The target is a tail assembly chaperone from Bifidobacterium pseudolongum.

Target sequence: MTAKQTATVFDQDKPKTITSCGVKVTLSPAVFDDWRIVEMIADMQDGDNTSPQLLVRFLRTLLGRDQYERAMRELEEEDGRLPVETVTGFLTGLMEGIDPNS

Starting antibody Fv, numbered sequentially along each chain: VH: QVQLVQSGAEVKKPGASVKVSCKAFGYQFTLVAIHWVRQAPGQGLEWVGWINPLNDKTRYAQKFQGRVTMTRDTSISTAYMELSRLRSDDTAVYYCARLYSTQPPFYLAYWGQGTMVTVSS VL: DIQMTQSPSSVSASVGDRVTIACQASQSISSYLNWYQQRPGKAPQLLIYKASSLHSGVPSRFSGSGSGTDFTLTINSLQPEDFATYYCQQSNRAPFTFGGGTKLEIK

The two are predicted to dock like this:
């Protein structure tokens, strides 16, 4: 695979602020050039078993610990539940903010 | 804009193999899986499998296991589906299609034009 | 494998009619159901994803509903361009099986 294809998708050199599901996060340029992010994007598409562990790992890597923990608190229901569908909806909105066709 | 362009129609004899190509335009080819779906004349859609162009990982429907091979060439942004030991009931239009996004929910938003493969003696 | 059953297999209708197409999964697929339209001689096109979300550019006369095992596609005011075959597809887990299709014909 070519560096050009990878660089185009994650060729962001400025922090980018995205709001998804009412939660605002800022992505650093470093995450856009992280091979682990690219590999996790590929793994999510398996379709046989998108595990909560993969989603957690992806979001933590993408957001960093502090933003991840804040985002999860802001998404929680009043009873402390955090449904998987809520987290996947949040992720969908983040990916749309990064690249609307990705 | 996203576009998938497939190779032309093929006529094959039983026992032969066919390799259909699907060239991708307008996005980062390695980021999004390519699915293959076929449709026999007058019949419905049948899922064949997918390939992830990043890591060459594949998943095939059970009925095609052992006869289908999906590959890709990232230098020309092209996915391939090869079906071996062809028989007359493999006659179908073969489509490549791309997921809309890389995470659930999954749906096939972009389709190639289809490739007719005819298997006859 | 999850089997998808569509009904009816065909329906005749007139412009302006309301048409309803059903899709049933052999086990729960939550809301991971897609609807595709296929016009004669053309590739399928996405209409609805995740049971009820309209794909970009799809007219509002199309709607989807359901969850679990029972799903419905509704066309509220049939237009000439809607005469096509409609397929449901589950996207809960591979293999991502399709329903048998519903052919919508002009009366």

All structures and outcomes here are predicted by a model, and none is measured.

## Mutant 1: heavy-chain A33T and L99Q

Ala33 and Leu99 both rest against target Gln45, which also hydrogen-bonds to the Ala33 backbone. The calculation disfavors the pair, so the starting design remains the current lead. No reliable complex emerges, leaving the cause unclear.

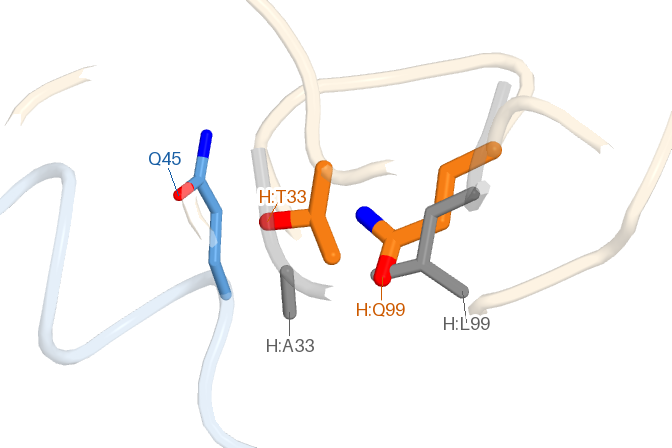
Heavy-chain A33T and L99Q beside target Gln45, with old side chains gray, new ones orange and target residues blue. Throughout, dashed lines are the polar contacts of just the one model drawn; the discussion ignores those that don't recur across predictions.

## Mutant 2: heavy-chain F106E, light-chain R93N

Phe106 lies against target Gln45 and Gly47, while Arg93 grazes target Gly47 and Asp48. This mutant is expected to be a weaker binder. Its placement is uncertain, but both swaps make the antibody more negative, which may be unwelcome near target Asp46 and Asp48.

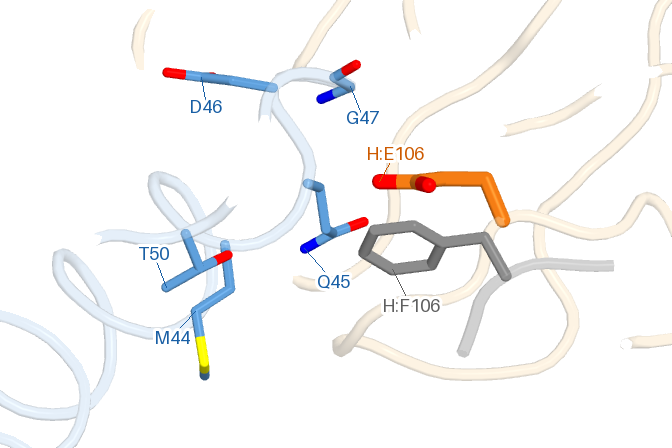
Heavy-chain F106E with target Gln45, Asp46 and Gly47.

## Mutant 3: heavy-chain F29N, A33T and Q103I

Phe29 has no lasting target contact, Ala33 meets target Gln45, and Gln103 leans on target Met44, Leu91 and Met95. Predicted binding is about unchanged, and the current lead stays. Thr33 adds a hydrogen bond to Gln45, and Ile103 keeps the same neighbors. Packing lost elsewhere, on target Gln45 and Gly47, may offset the gains.

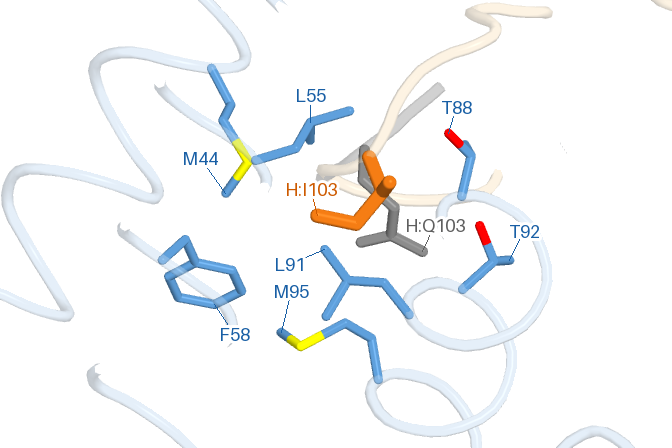
Heavy-chain Q103I among target Met44, Leu91 and Met95.

## Mutant 4: heavy-chain V32S and S101Q, light-chain K50N

Val32 and Lys50 only brush target Gln45 and Glu85, respectively, and Ser101 has no regular partner. The combination is disfavored by the calculation. The model cannot place it with confidence, and the sparse original contacts do not explain why.

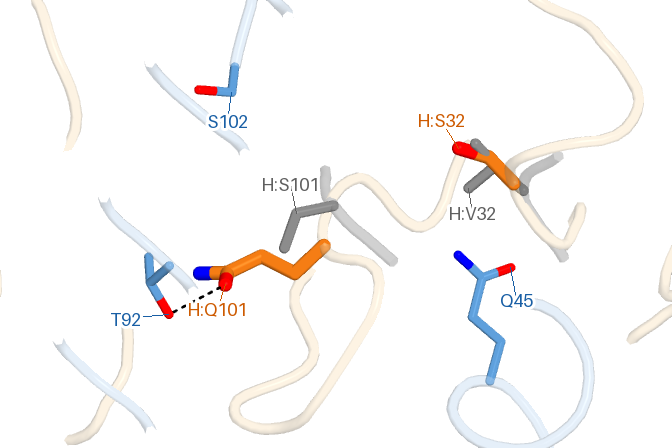
Heavy-chain S101Q and V32S with target Gln45, Thr92 and Ser102.

## Mutant 5: heavy-chain V32Y and T102I, light-chain A94Y

Thr102 sits against target Ile41 and Gln45. Val32 skims that glutamine, and Ala94 skims target Gly47 and Asp48. Expected to be a much stronger binder, this mutant becomes the current lead, carrying all three swaps forward.

The antibody shifts, and Ile102 reaches target Met44, Phe58, Leu91 and Met95 as well as threonine's former partners. Tyr94 packs against target Asp46 and hydrogen-bonds to the Gln45 backbone and, through its own backbone, to Asp48. Tyr32 stays peripheral. Replacing a hydroxyl with hydrocarbon in a greasy patch probably helps, though no swap is tested alone.

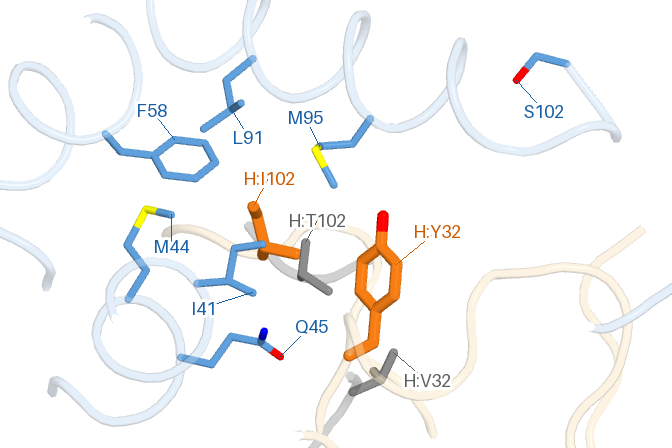
Heavy-chain T102I and V32Y with target Ile41, Met44, Gln45, Phe58, Leu91 and Met95.

## Mutant 6: heavy-chain L31V, Y100T and P104S

Leu31 contacts target Phe32, Gln45 and Met95, Tyr100 meets target Thr92 and Glu96, and Pro104 rests on target Asn49 and Thr50. The calculation disfavors this set. Val31 loses Met95 and Thr100 loses the hydrogen bond to Glu96, while Ser104 gains one to Asn49. The smaller side chains may cover the surface less well.

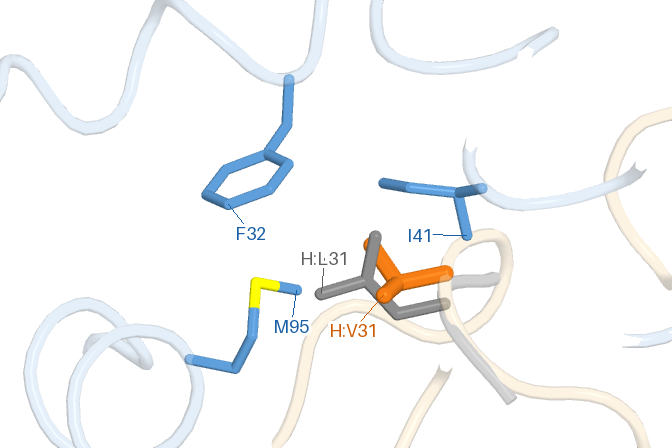
Heavy-chain L31V with target Phe32, Ile41 and Met95.

## Mutant 7: heavy-chain Y32I and Q103T

Tyr32 lightly touches target Gln45 and Met95. Gln103 now packs against target Thr88 and Leu91, hydrogen-bonding to Thr92 and the Thr88 backbone. A weaker binder is expected. Thr103 keeps the Thr92 bond but loses Thr88, plausibly because it is too short, and Ile32 makes little contact.

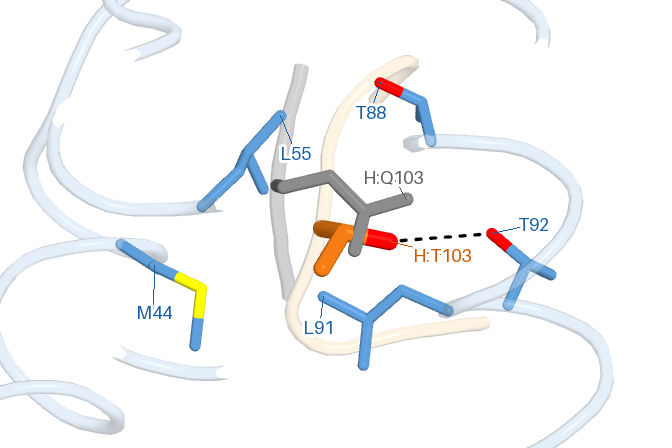
Heavy-chain Q103T with target Thr88, Leu91 and Thr92.

## Mutant 8: heavy-chain W50H and Y100N, light-chain N92R

Trp50 covers target Asp46, Tyr100 engages target Thr92 and Glu96, and Asn92 grazes target Asp48 and Asn49. These swaps are disfavored by the calculation. In a shifted complex, His50 hydrogen-bonds to Asp46, Arg92 stays marginal, and Asn100 loses both of tyrosine's partners. As in mutant 6, removing that ring may be costly.

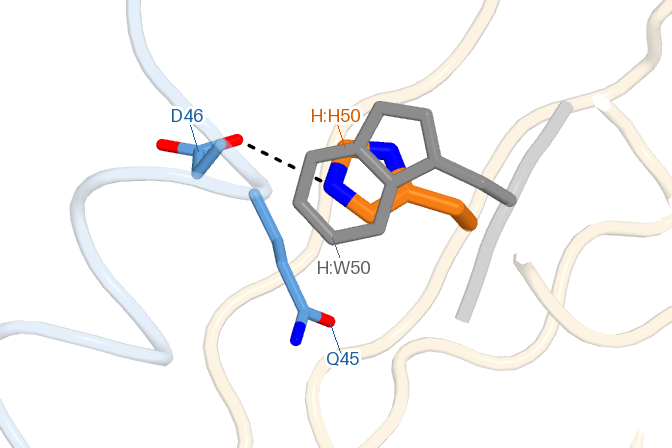
Heavy-chain W50H beside target Gln45 and Asp46.

## Mutant 9: heavy-chain K57N and Q103L, light-chain N92H

Lys57 forms a salt bridge with target Asp46, Gln103 bonds to target Thr88 and Thr92, and Asn92 skirts target Asp48 and Asn49. The mutant is expected to bind more weakly. The antibody moves, Asn57 offers only a neutral hydrogen bond, and Leu103 packs against target Met44 and Leu91 without glutamine's bonds. Those losses, and reduced packing by heavy-chain Ile102, could each contribute.

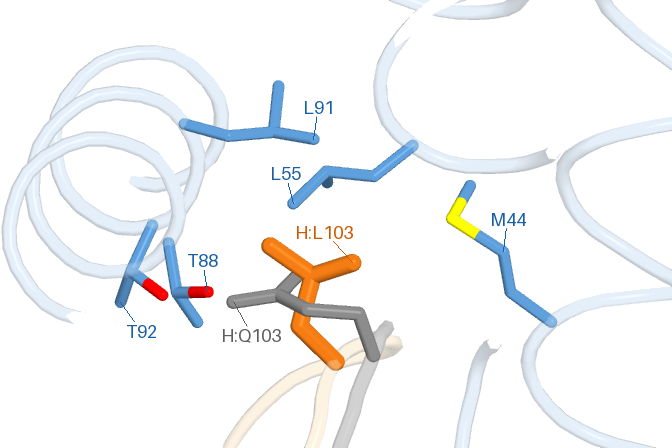
Heavy-chain Q103L with target Met44, Thr88, Leu91 and Thr92.

## Mutant 10: heavy-chain R59K, light-chain Y94N

Arg59 pairs with target Asp46 and Asp48, and Tyr94 contacts both, along with target Gln45. The calculation has no clear preference, so the current lead is kept. Lys59 preserves the salt bridges, while Asn94 packs against and hydrogen-bonds to Asp48, perhaps making up for the missing ring.

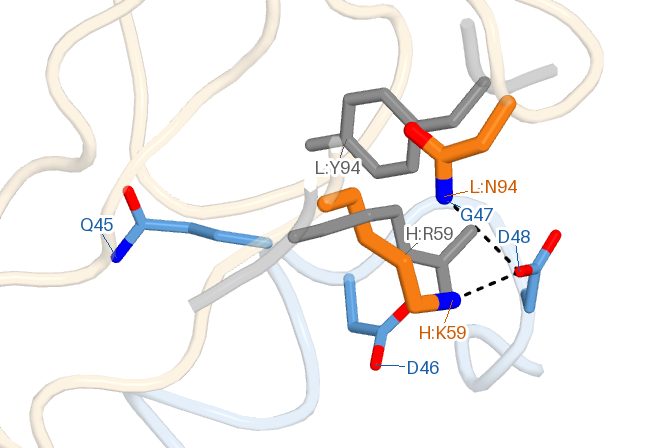
Light-chain Y94N and heavy-chain R59K along target Gln45 to Asp48.

## Mutant 11: heavy-chain Y32A, Q103D and F106Y

Tyr32 brushes target Gln45 and Met95, Gln103 engages target Thr88, Leu91 and Thr92, and Phe106 presses on Gln45. The calculation strongly disfavors the result. Tyr106 gains hydrogen bonds to the target backbone, but the complex shifts, Asp103 loses Thr88, and heavy-chain Ile102 leaves target Gln45 and Phe58. Placing aspartate's charge against nonpolar target Leu91 and Met95 is one likely penalty.

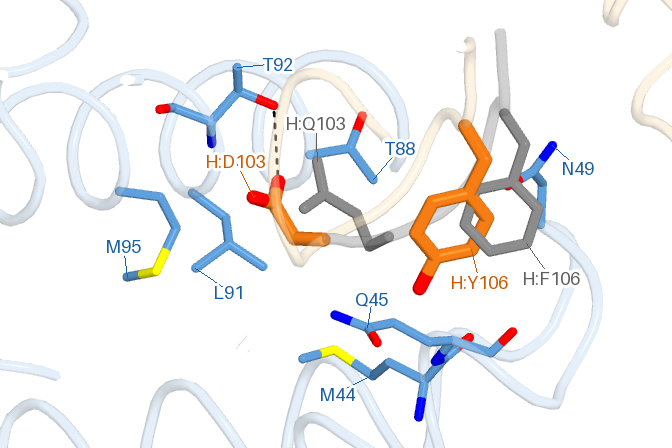
Heavy-chain Q103D and F106Y with target Met44, Gln45, Leu91 and Met95.

## Mutant 12: heavy-chain I102T, light-chain Y94R

Ile102 occupies the hydrophobic patch around target Met44 and Phe58, while Tyr94 contacts target Gln45, Asp46 and Asp48. This is expected to be a much weaker binder. Arg94 gains a salt bridge to Asp46, but Thr102 manages only packing on target Met95 and a backbone bond to Gln45. Since mutant 10 tolerates losing Tyr94, the missing isoleucine is the likelier cause, although arginine may contribute.

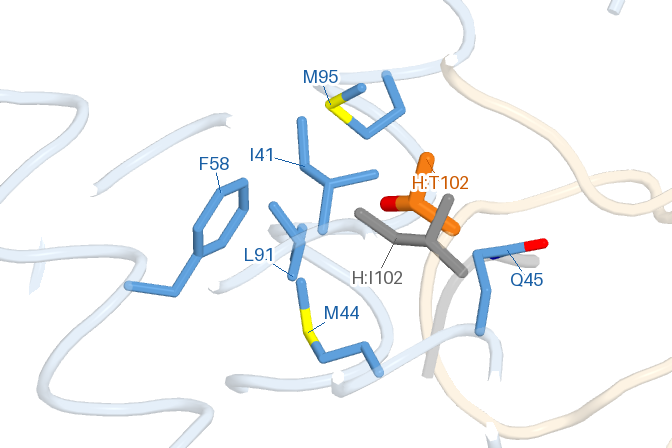
Heavy-chain I102T among target Ile41, Met44, Phe58, Leu91 and Met95.

## Mutant 13: heavy-chain N55R, light-chain K50P

Asn55 and Lys50 make glancing contact with target Ala42 and Glu85, respectively. Predicted binding holds roughly level, and neither swap is kept. Pro50 has no consistent contact, while Arg55 reaches target Glu39 and forms a salt bridge with target Asp43. Competition from water may leave that bridge worth little.

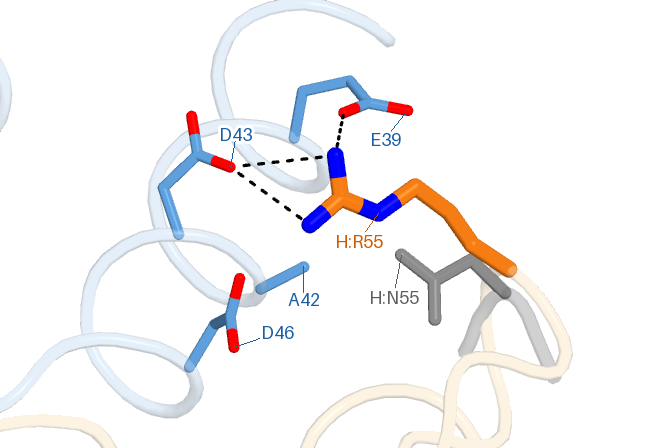
Heavy-chain N55R with target Glu39, Ala42 and Asp43.

## Mutant 14: heavy-chain Q28T and N52L

Gln28 rests on target Val9, and Asn52 on target Ala42. The calculation favors this mutant, which becomes the current lead. Both contacts persist, while Thr28 adds a hydrogen bond to the backbone of target Asp99 and Leu52 extends to target Ile41. The new bond, the added nonpolar packing or both may explain the gain.

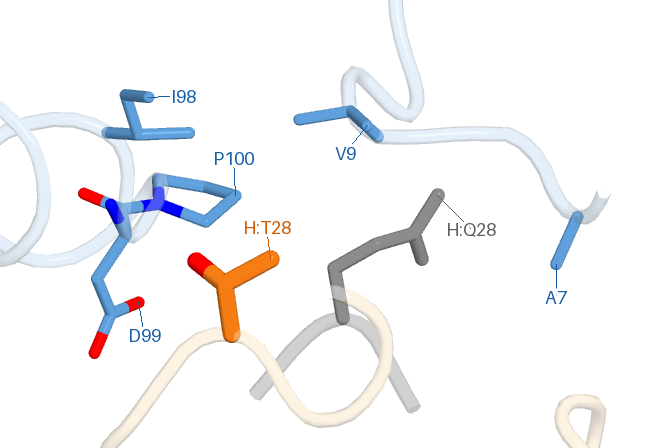
Heavy-chain Q28T with target Val9 and Asp99.

## Mutant 15: heavy-chain L52D, light-chain Y32S

Leu52 covers target Ile41 and Ala42, and light-chain Tyr32 lies against target Asn49. A far weaker binder is expected. Asp52 retains only Ala42, and Ser32 has no steady partner. A charge on a nonpolar surface and the loss of aromatic packing are both plausible causes.

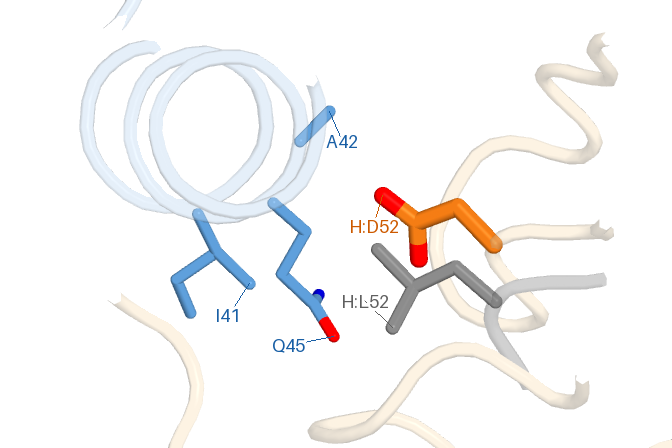
Heavy-chain L52D with target Ile41, Ala42 and Gln45.

## What the predictions favor

The best design is mutant 14, expected to be a much stronger binder than the start. It carries heavy-chain Q28T, V32Y, N52L and T102I, plus light-chain A94Y.

Final sequence: VH: QVQLVQSGAEVKKPGASVKVSCKAFGYTFTLYAIHWVRQAPGQGLEWVGWILPLNDKTRYAQKFQGRVTMTRDTSISTAYMELSRLRSDDTAVYYCARLYSIQPPFYLAYWGQGTMVTVSS VL: DIQMTQSPSSVSASVGDRVTIACQASQSISSYLNWYQQRPGKAPQLLIYKASSLHSGVPSRFSGSGSGTDFTLTINSLQPEDFATYYCQQSNRYPFTFGGGTKLEIK

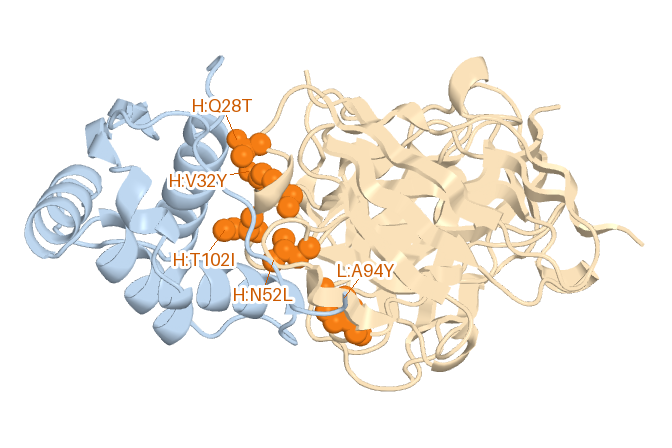
The final complex, with the target pale blue, the antibody pale orange and side chains that differ from the start as orange spheres.

Because swaps always come in groups, preferences at single positions are inferences. The predictions favor branched hydrophobic side chains against the target's helices: heavy-chain Ile102 on target Met44, Phe58 and Met95, and heavy-chain Leu52 on target Ile41 and Ala42. Nearby, they favor a long, neutral hydrogen-bonding residue, heavy-chain Gln103, reaching target Thr88 and Thr92.

Around this core, they favor keeping the rings of heavy-chain Trp50, Tyr100 and Phe106 and light-chain Tyr32, with the backbone of heavy-chain Leu31 and Ala33 holding target Gln45. Positive charges at heavy-chain 57 and 59 suit target Asp46, and light-chain 94 appears to accept tyrosine or asparagine.

The predictions disfavor mutants that put acidic residues at heavy-chain 52, 103 or 106, or shrink heavy-chain 100 or 102. An extra hydrogen bond or salt bridge does not appear to repay the loss of central hydrophobic packing.